Side-chain swaps in a minibinder against Cu-Zn superoxide dismutase

The target was Cu-Zn superoxide dismutase from Azospirillum, with this sequence: MPRTLPLLVAGLCLASAPAMAQQSPPTPAPAPAPAAQAAIADAQGKPLGTITFTKFPHGILVHGQLDGLPPGWHGIHIHENGACTPDFKAAGGHFGAQGSQHGLEAAHMHYGELPNIWANEAGKAGFEAITHMVTLTDGADGLFKPGGTAIIIHAQPDDYLSQPAGNSGDRFACGVIRKP

The starting design was a 94-residue minibinder: MKRLVVITNLTDEELASGEGEGPVSVVLQDEDGFQWIIMGELEPGEPDEEVDLDEFAAELASSSARDILARSPEEFDRFLAALDRLIREYYRSR

In silico complex, binder last:
């Protein structure tokens, strides 16, 4: 089960200029352009927004800005087939090596594992995830492997361990991951 | 309010000691849906990092995944070591 550490929000963090703990270059490098994206739509074809994948020196940034999700927590995963039609079963199972299991709590998890995303009362979800588990290649752990990959957003939250999909419920939305 | 969520099948004792084997995913999360995740595992032994943990926690609360990802390799390693230490100290103190 996930464990939560409350971060201190005392005014100390505002007064303690972040520069004291680190000493980075004065100018950060420009953000790279996304190398992959998925247009997310619900089962009726209603567009919900876009998820992008951007390579950085230390991993891949998964960025999403979505609208039209039911309020609450939703499981989200990269699936092994780049198809959302004729229905979201076309995306297949979670993207992973043979013998891997579902869940961020699994010892040998799928490549496509991501944390739950949260939709506010207006149905909007914004999130960023850093992952090292997939690549922007056509290799075995690559988003562009033969058959492609897709994003699936589920109706319910992922519990991070139950097989095969963390009790995350129906596939609410889908988008094929493509080069821009 | 932001919070750090630790996702693992390690026990609290294993997290405190750093001696468990298995993945440890760390998520920064708030009610507005902003989050990032770092997947990895705890390094054996004590992190070699002199850091004010309260100040580091405040840094996390204002952090950006883009800025973390864009750090130099040396700065990124120091960030991971500080995060490891924060997690261990939290579970040692509970």
């Amino acid at each position: 089960m996930p464990r939560t550490l409350p971060l201190l929000v005392a005014g100390l963090c505002l007064a303690s200029a972040p520069a004291m703990a680190q000493q980075s270059p004065p100018t950060p490098a420009p953000a790279p352009a996304p190398a992959a994206q998925a247009a997310i739509a619900d089962a009726q074809g209603k567009p919900l927004g876009t998820i992008t994948f951007t390579k950085f020196p230390h991993g891949i940034l998964v960025h999403g800005q979505l609208d039209g999700l039911p309020p609450g927590w939703h499981g989200i995963h990269i699936h092994e087939n780049g198809a959302c039609t004729p229905d979201f079963k076309a995306a297949g199972g979670h993207f992973g090596a043979q013998g891997s299991q579902h869940g961020l709590e699994a010892a040998h998890m799928h490549y496509g594992e991501l944390p739950n995303i949260w939709a506010n009362e207006a149905g909007k979800a914004g999130f960023e995830a850093i992952t090292h588990m997939v690549t922007l290649t056509d290799g075995a752990d690559g988003l562009f492997k033969p058959g492609g990959t897709a994003i699936i957003i589920h109706a319910q939250p992922d519990d991070y361990l139950s097989q095969p999909a963390g009790n995350s419920g129906d596939r609410f939305a889908c988008g094929v991951i493509r080069k821009p | 309010m932001k919070r750090l969520v630790v996702i693992t099948n390690l026990t609290d004792e294993e997290l405190a000691s750093g001696e468990g084997e298995g993945p440890v995913s760390v998520v920064l999360q708030d009610e507005d849906g902003f989050q990032w995740i770092i997947m990895g595992e705890l390094e054996p032994g004590e992190p070699d990092e002199e850091v004010d943990l309260d100040e580091f926690a405040a840094e996390l609360a204002s952090s950006s995944a883009r800025d973390i990802l864009a750090r130099s390799p040396e700065e990124f390693d120091r960030f991971l070591a500080a995060l490891d230490r924060l997690i261990r100290e939290y579970y040692r103190s509970r």

All the structures and binding effects that follow were computed rather than measured.

The first variant carried Leu4→Met/Leu10→Pro, and as far as predicted binding went, the pair was beneficial. Binder Leu4, on the first strand, had brushed target Leu5 and Leu7, and binder Leu10, in a loop, had brushed target Arg3. Neither replacement held a steady contact, but the binder shifted, bringing its Ile7 against target Pro115 and its Asn9 against target Ala106 and Ala107. Proline may have stiffened the loop, though this variant could not separate the swaps. It became the reference, the design to beat.

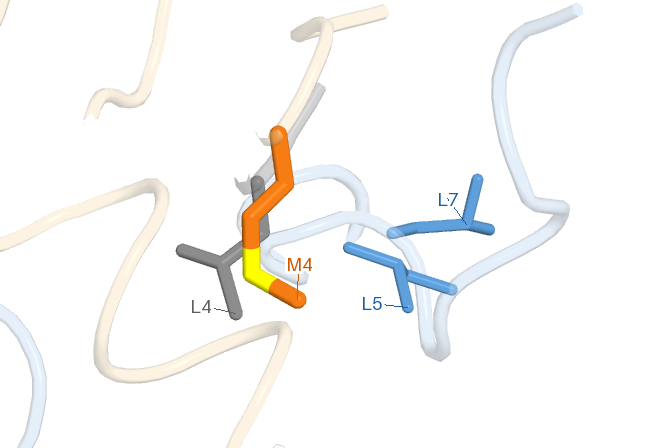
Binder Leu4→Met near target Leu5 and Leu7, with the old side chain gray, the new one orange and target residues blue. In every panel, a dashed line is a polar contact in that particular model; the text follows the consensus of the predictions, so the two can differ.

The outcome of Ser25→Gln/Ser72→Asp was a predicted loss of binding. On the binder's second strand, glutamine packed against target Pro115, which serine had only grazed, while loop position 72 stayed in light contact with target His58. The binder moved, however, and the packing just gained by its Ile7 and Asn9 disappeared, which may explain the loss. Neither swap was kept.

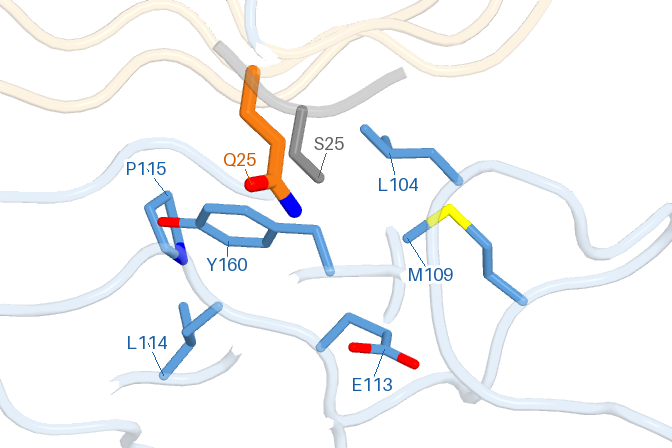
Binder Ser25→Gln among target Leu104, Met109, Pro115 and Tyr160.

With Arg3→Glu, the binder was predicted to outperform the reference. Arginine, on the first strand, had rested on target Trp73, whereas glutamate lightly touched target Thr4 and Leu5. Next door, binder Met4 gained packing and a backbone hydrogen bond with target Leu5, and binder Val5 met target Pro2. The benefit may therefore have come through the neighbors. This variant became the reference.

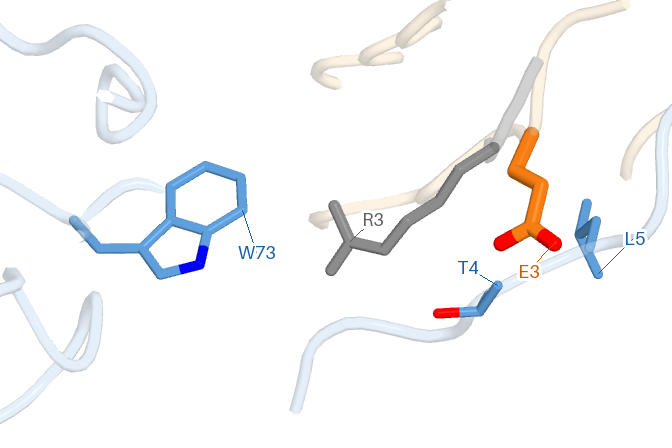
Binder Arg3→Glu with target Thr4, Leu5 and Trp73.

Computationally, the binder carrying Asn9→Ser bound comparably to the reference. The loop asparagine had hydrogen-bonded to the backbone of target Glu105 and packed against target Ala106. Serine simply lay against that glutamate, and binder Val6 lost its contact with target Leu5. The hydrogen bond seemed dispensable, but with no gain the swap was dropped.

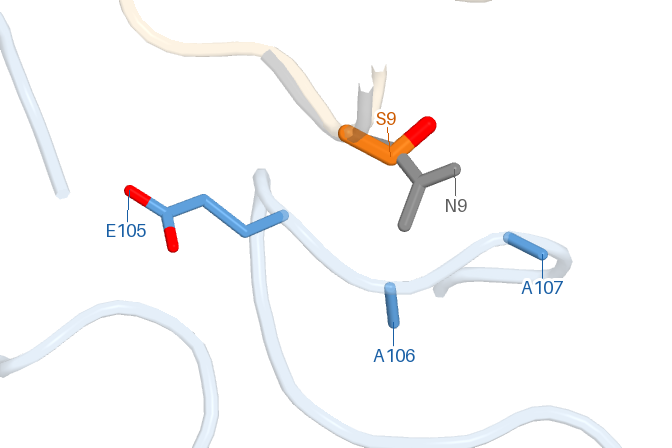
Binder Asn9→Ser beside target Glu105, Ala106 and Ala107.

The predicted affinity with Gly40→Arg trailed that of the reference. Glycine, on the binder's third strand, had just reached target His132, and arginine found no lasting partner. Binder Met39 came away from target Leu114, and binder Val5 and Pro10 lost their contacts with target Pro2 and Arg3. Perhaps this spot needed glycine's small size or backbone freedom. Glycine stayed.

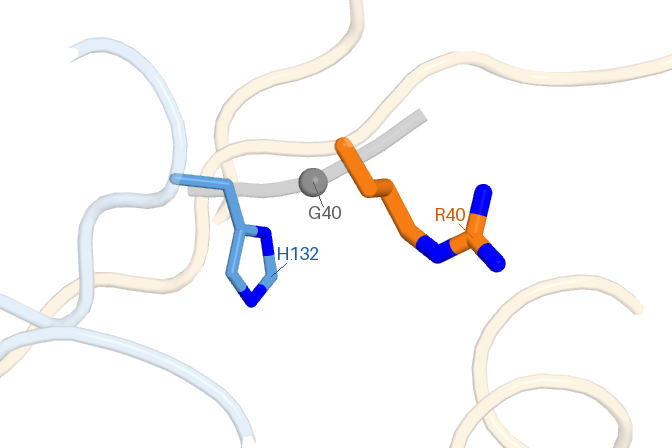
Binder Gly40→Arg near target His132.

For modelled binding, Ala61→Ile was detrimental. On the binder's second helix, alanine had grazed target Val9, and the bulkier isoleucine settled on target Cys13. The binder repositioned and made some new contacts, but its Val5, Met39 and Ala65 lost target Thr4, Leu114 and Ile130, respectively. That was apparently a poor exchange, and the reference stood.

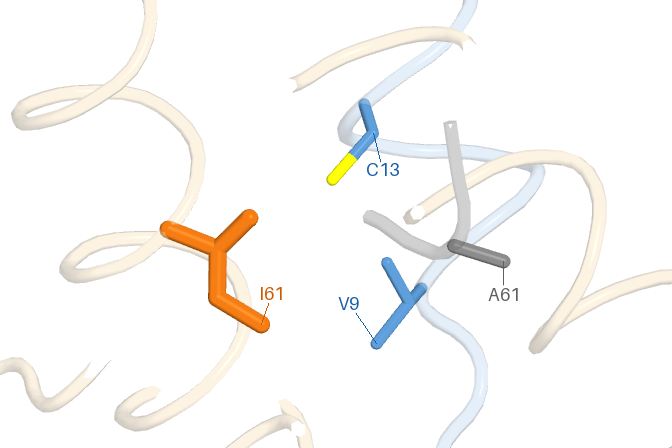
Binder Ala61→Ile with target Val9 and Cys13, the old binder overlaid on the new pose.

Ser93→Arg brought no real change in predicted binding. Neither side chain, near the end of the binder's fourth helix, held on to the target, so the result made sense, even though binder Met39 picked up target Pro115. The swap was left behind.

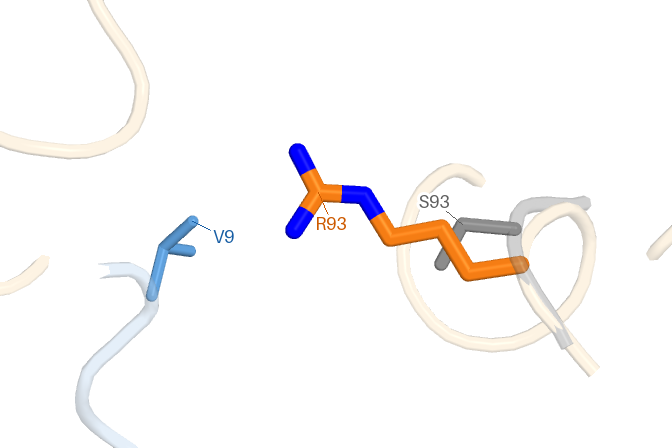
Binder Ser93→Arg shown with target Val9.

When Met1→Val was assessed, the binder performed like the reference in the predictions. Its first residue had made only glancing contact with target Leu7, and valine made none that lasted. Elsewhere, binder Trp36 gained target Ile130 while binder Gln29 lost target Trp73, possibly an even trade. Methionine was retained.

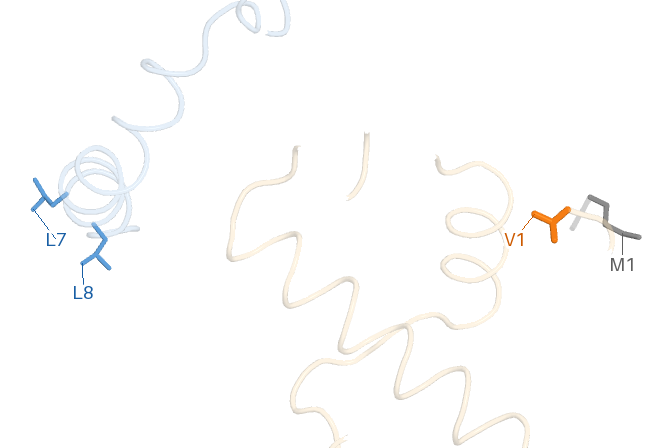
Binder Met1→Val near target Leu7 and Leu8.

The binder carrying Lys2→Tyr was computed to bind about as well as the reference. Lysine and tyrosine both merely skimmed target Leu7, so the aromatic ring seemed to find no surface to bury itself against. Contacts shuffled elsewhere without net effect, and the swap was not adopted.

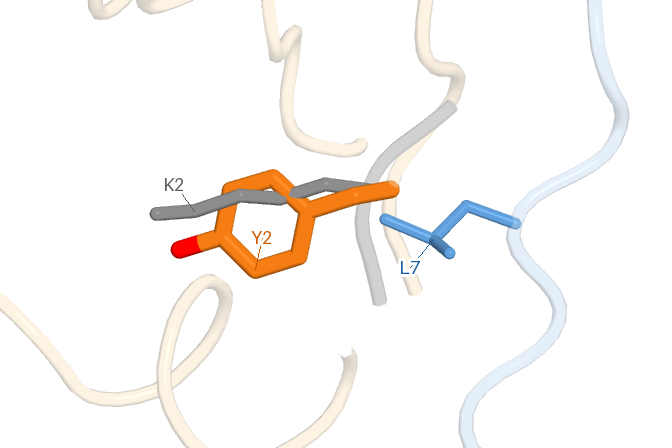
Binder Lys2→Tyr beside target Leu7.

The expected affinity with Arg66→Met roughly equalled that of the reference. Arginine, on the binder's third helix, had packed against target Leu61 and formed a salt bridge with target Glu128. Methionine gave up both and lay against target Phe56. Perhaps the hydrophobic contact compensated, or the salt bridge was worth little, as is common when water competes for the charges. Arginine remained.

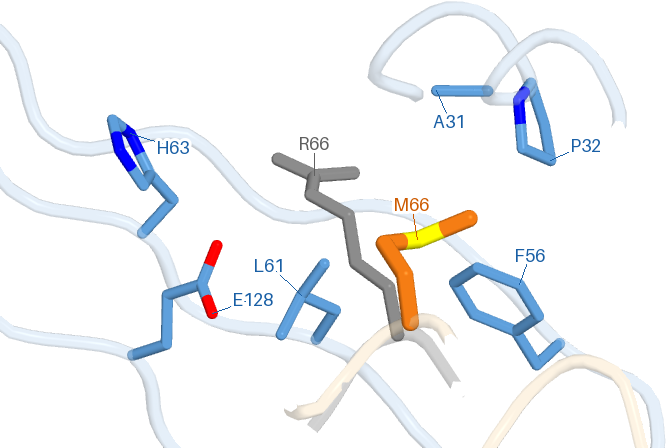
Binder Arg66→Met among target Phe56, Leu61 and Glu128.

As far as predicted binding went, Ile37→Met/Arg71→His was neutral. On the binder's third strand, methionine preserved isoleucine's backbone hydrogen bonds to target Glu128 and Ile130 and its packing with target Pro115 and Ala129, and added target Phe127. At binder loop position 71, histidine lost the backbone hydrogen bond to target His58. Gains and losses, here and elsewhere, may have cancelled, and neither swap went forward.

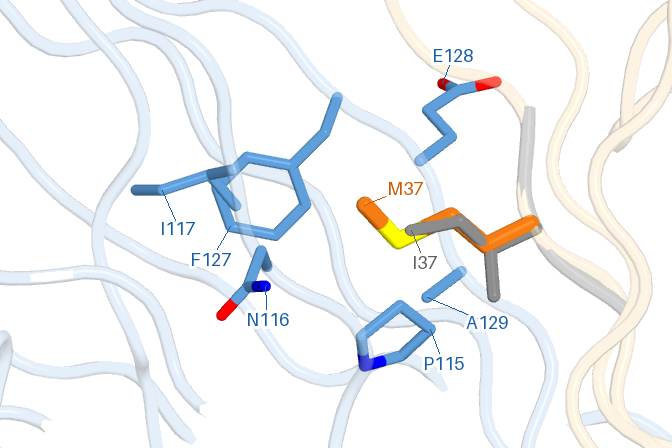
Binder Ile37→Met with target Pro115, Phe127, Glu128 and Ala129.

The result of Leu60→Gln was a loss of computed binding. Leucine, on the binder's second helix, had packed against target Leu7, while glutamine only brushed target Leu12, Cys13 and Leu14. A polar amide was probably a poor substitute among such hydrophobic neighbors, despite new packing between binder Arg66 and target Phe56. Leucine was kept.

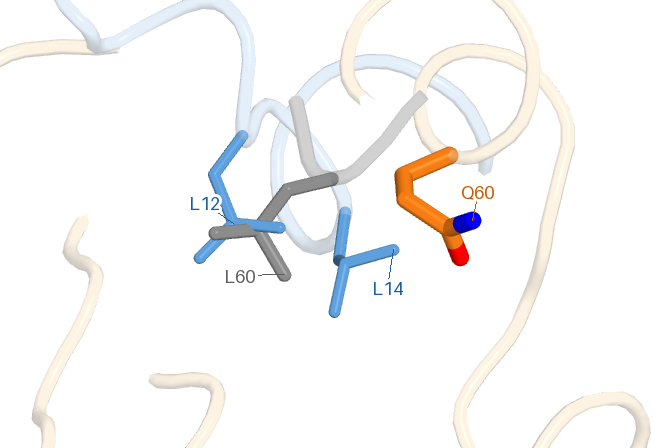
Binder Leu60→Gln with target Leu12 and Leu14, the old binder overlaid on the new pose.

With Trp36→Leu/Ala65→Leu, the binder was predicted to perform like the reference. At position 36, on the third strand, leucine touched target Glu128 as faintly as tryptophan had. On the third helix, binder Leu65 extended alanine's contact with target Ile130 to target Leu61, Glu128 and Ala129. Yet binder Ile68 lost target Ile130, and binder Val5 and Gln29 also lost partners, so the extra packing may have come at a price. The pair was set aside.

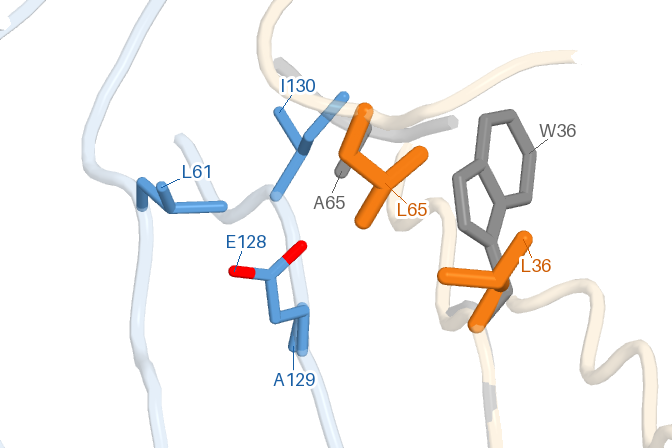
Binder Trp36→Leu/Ala65→Leu with target Leu61, Glu128, Ala129 and Ile130.

Computationally, the binder carrying Leu15→Tyr bound less favorably than the reference. Leucine, on the binder's first helix, had grazed target Arg3, and tyrosine had no consistent partner. Although some contacts formed elsewhere, binder Pro10 lost its backbone hydrogen bond to target Arg3, and binder Val6 and Gln29 parted from target Leu5 and Trp73. The larger ring may have disturbed the nearby loop, but the contacts did not settle the cause. Leucine stayed.

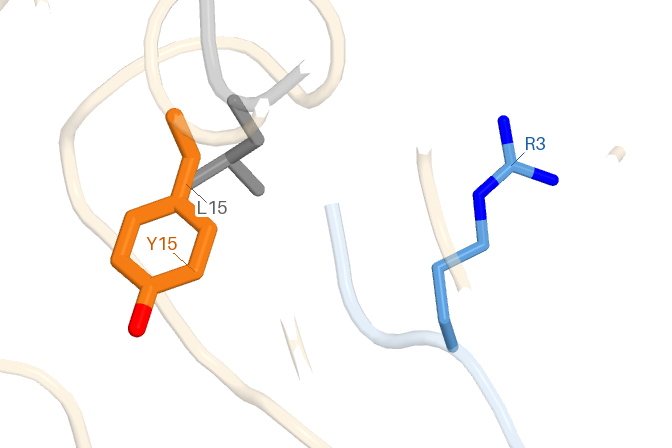
Binder Leu15→Tyr near target Arg3.

The predicted affinity with Trp36→Leu alone exceeded that of the reference. Leucine now packed against target Glu128, which tryptophan had hardly reached, perhaps because the smaller side chain fitted better beside the paired strands. The gain came despite losing the salt bridge from binder Arg66 to that glutamate, along with the contacts of binder Val5 and Val6 with target Pro2 and Leu5. Ala65→Leu had probably cancelled this benefit when the swaps came together. This design became the reference.

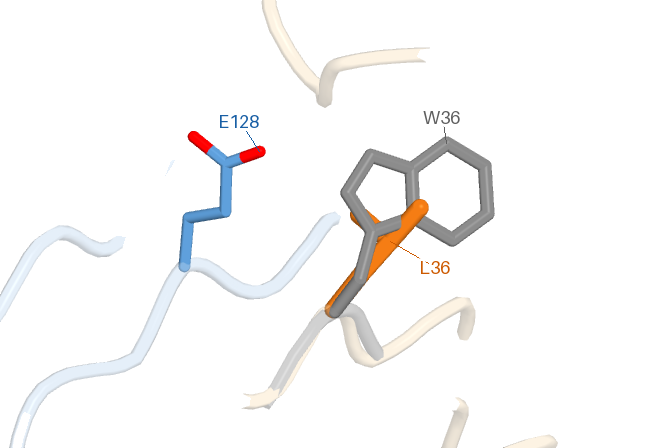
Binder Trp36→Leu beside target Glu128.

As far as modelled binding went, Met4→Leu was neutral. In the reference, this first-strand methionine no longer held the target steadily. Restoring leucine gave a backbone hydrogen bond to target Leu5, while binder Glu3 and Val6 met target Thr4 and Leu5, all without a net gain. That hinted that Leu10→Pro had supplied the first variant's benefit, although the rest of the binder had changed since. Methionine remained.

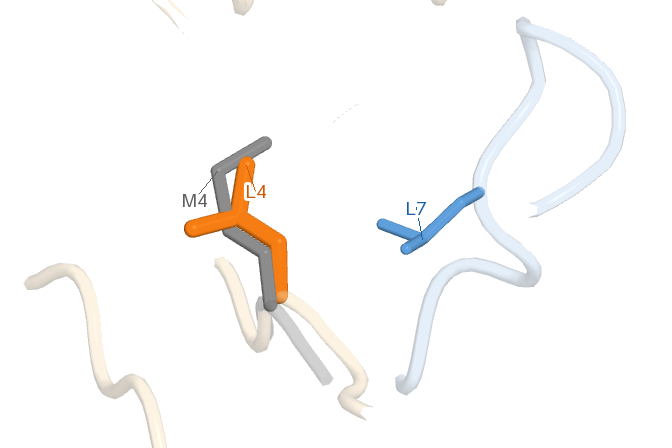
Binder Met4→Leu near target Leu7, the old binder overlaid on the new pose.

The best design overall thus carried Arg3→Glu/Leu4→Met/Leu10→Pro/Trp36→Leu. It was predicted to bind far better than the starting design, with a confidently modelled interface, and its sequence was: MKEMVVITNPTDEELASGEGEGPVSVVLQDEDGFQLIIMGELEPGEPDEEVDLDEFAAELASSSARDILARSPEEFDRFLAALDRLIREYYRSR

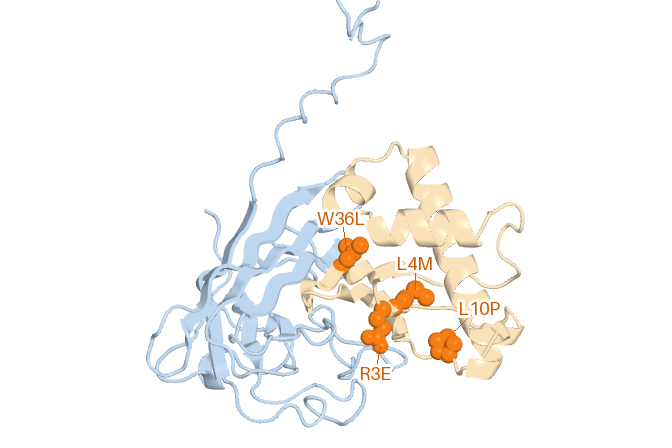
The whole final complex, with the target pale blue, the binder pale orange and the side chains that differ from the start as orange spheres.

So what did this target want from a binder? The predictions favored an interface built around the binder's third strand, where Gln35, Ile37 and Met39 paired backbone to backbone with target Gly126, Glu128 and Ile130. Hydrophobic side chains at binder positions 34, 37 and 39 packed around that pairing, and leucine did better than tryptophan at 36 as long as 65 stayed alanine. From the third helix, binder Ala65, Ile68 and Leu69 covered target Ile130, with Leu69 also reaching target Phe56 and Leu61. Binder Ile7 supplied another nonpolar anchor against target Leu104, Pro115 and Tyr160, and binder Pro73 and Phe76 rested on target His58. The polar links from binder Asn9 and Arg66 appeared replaceable.

Around that core, the predictions favored glutamate over arginine at binder position 3, probably proline at 10, and a hydrophobic leucine over a polar glutamine at 60. They argued against the added bulk of tyrosine at 15, arginine at 40 and isoleucine at 61, and against the Ser25→Gln/Ser72→Asp pair. A larger side chain could win a contact of its own and still lower predicted binding, apparently by unsettling the packing elsewhere.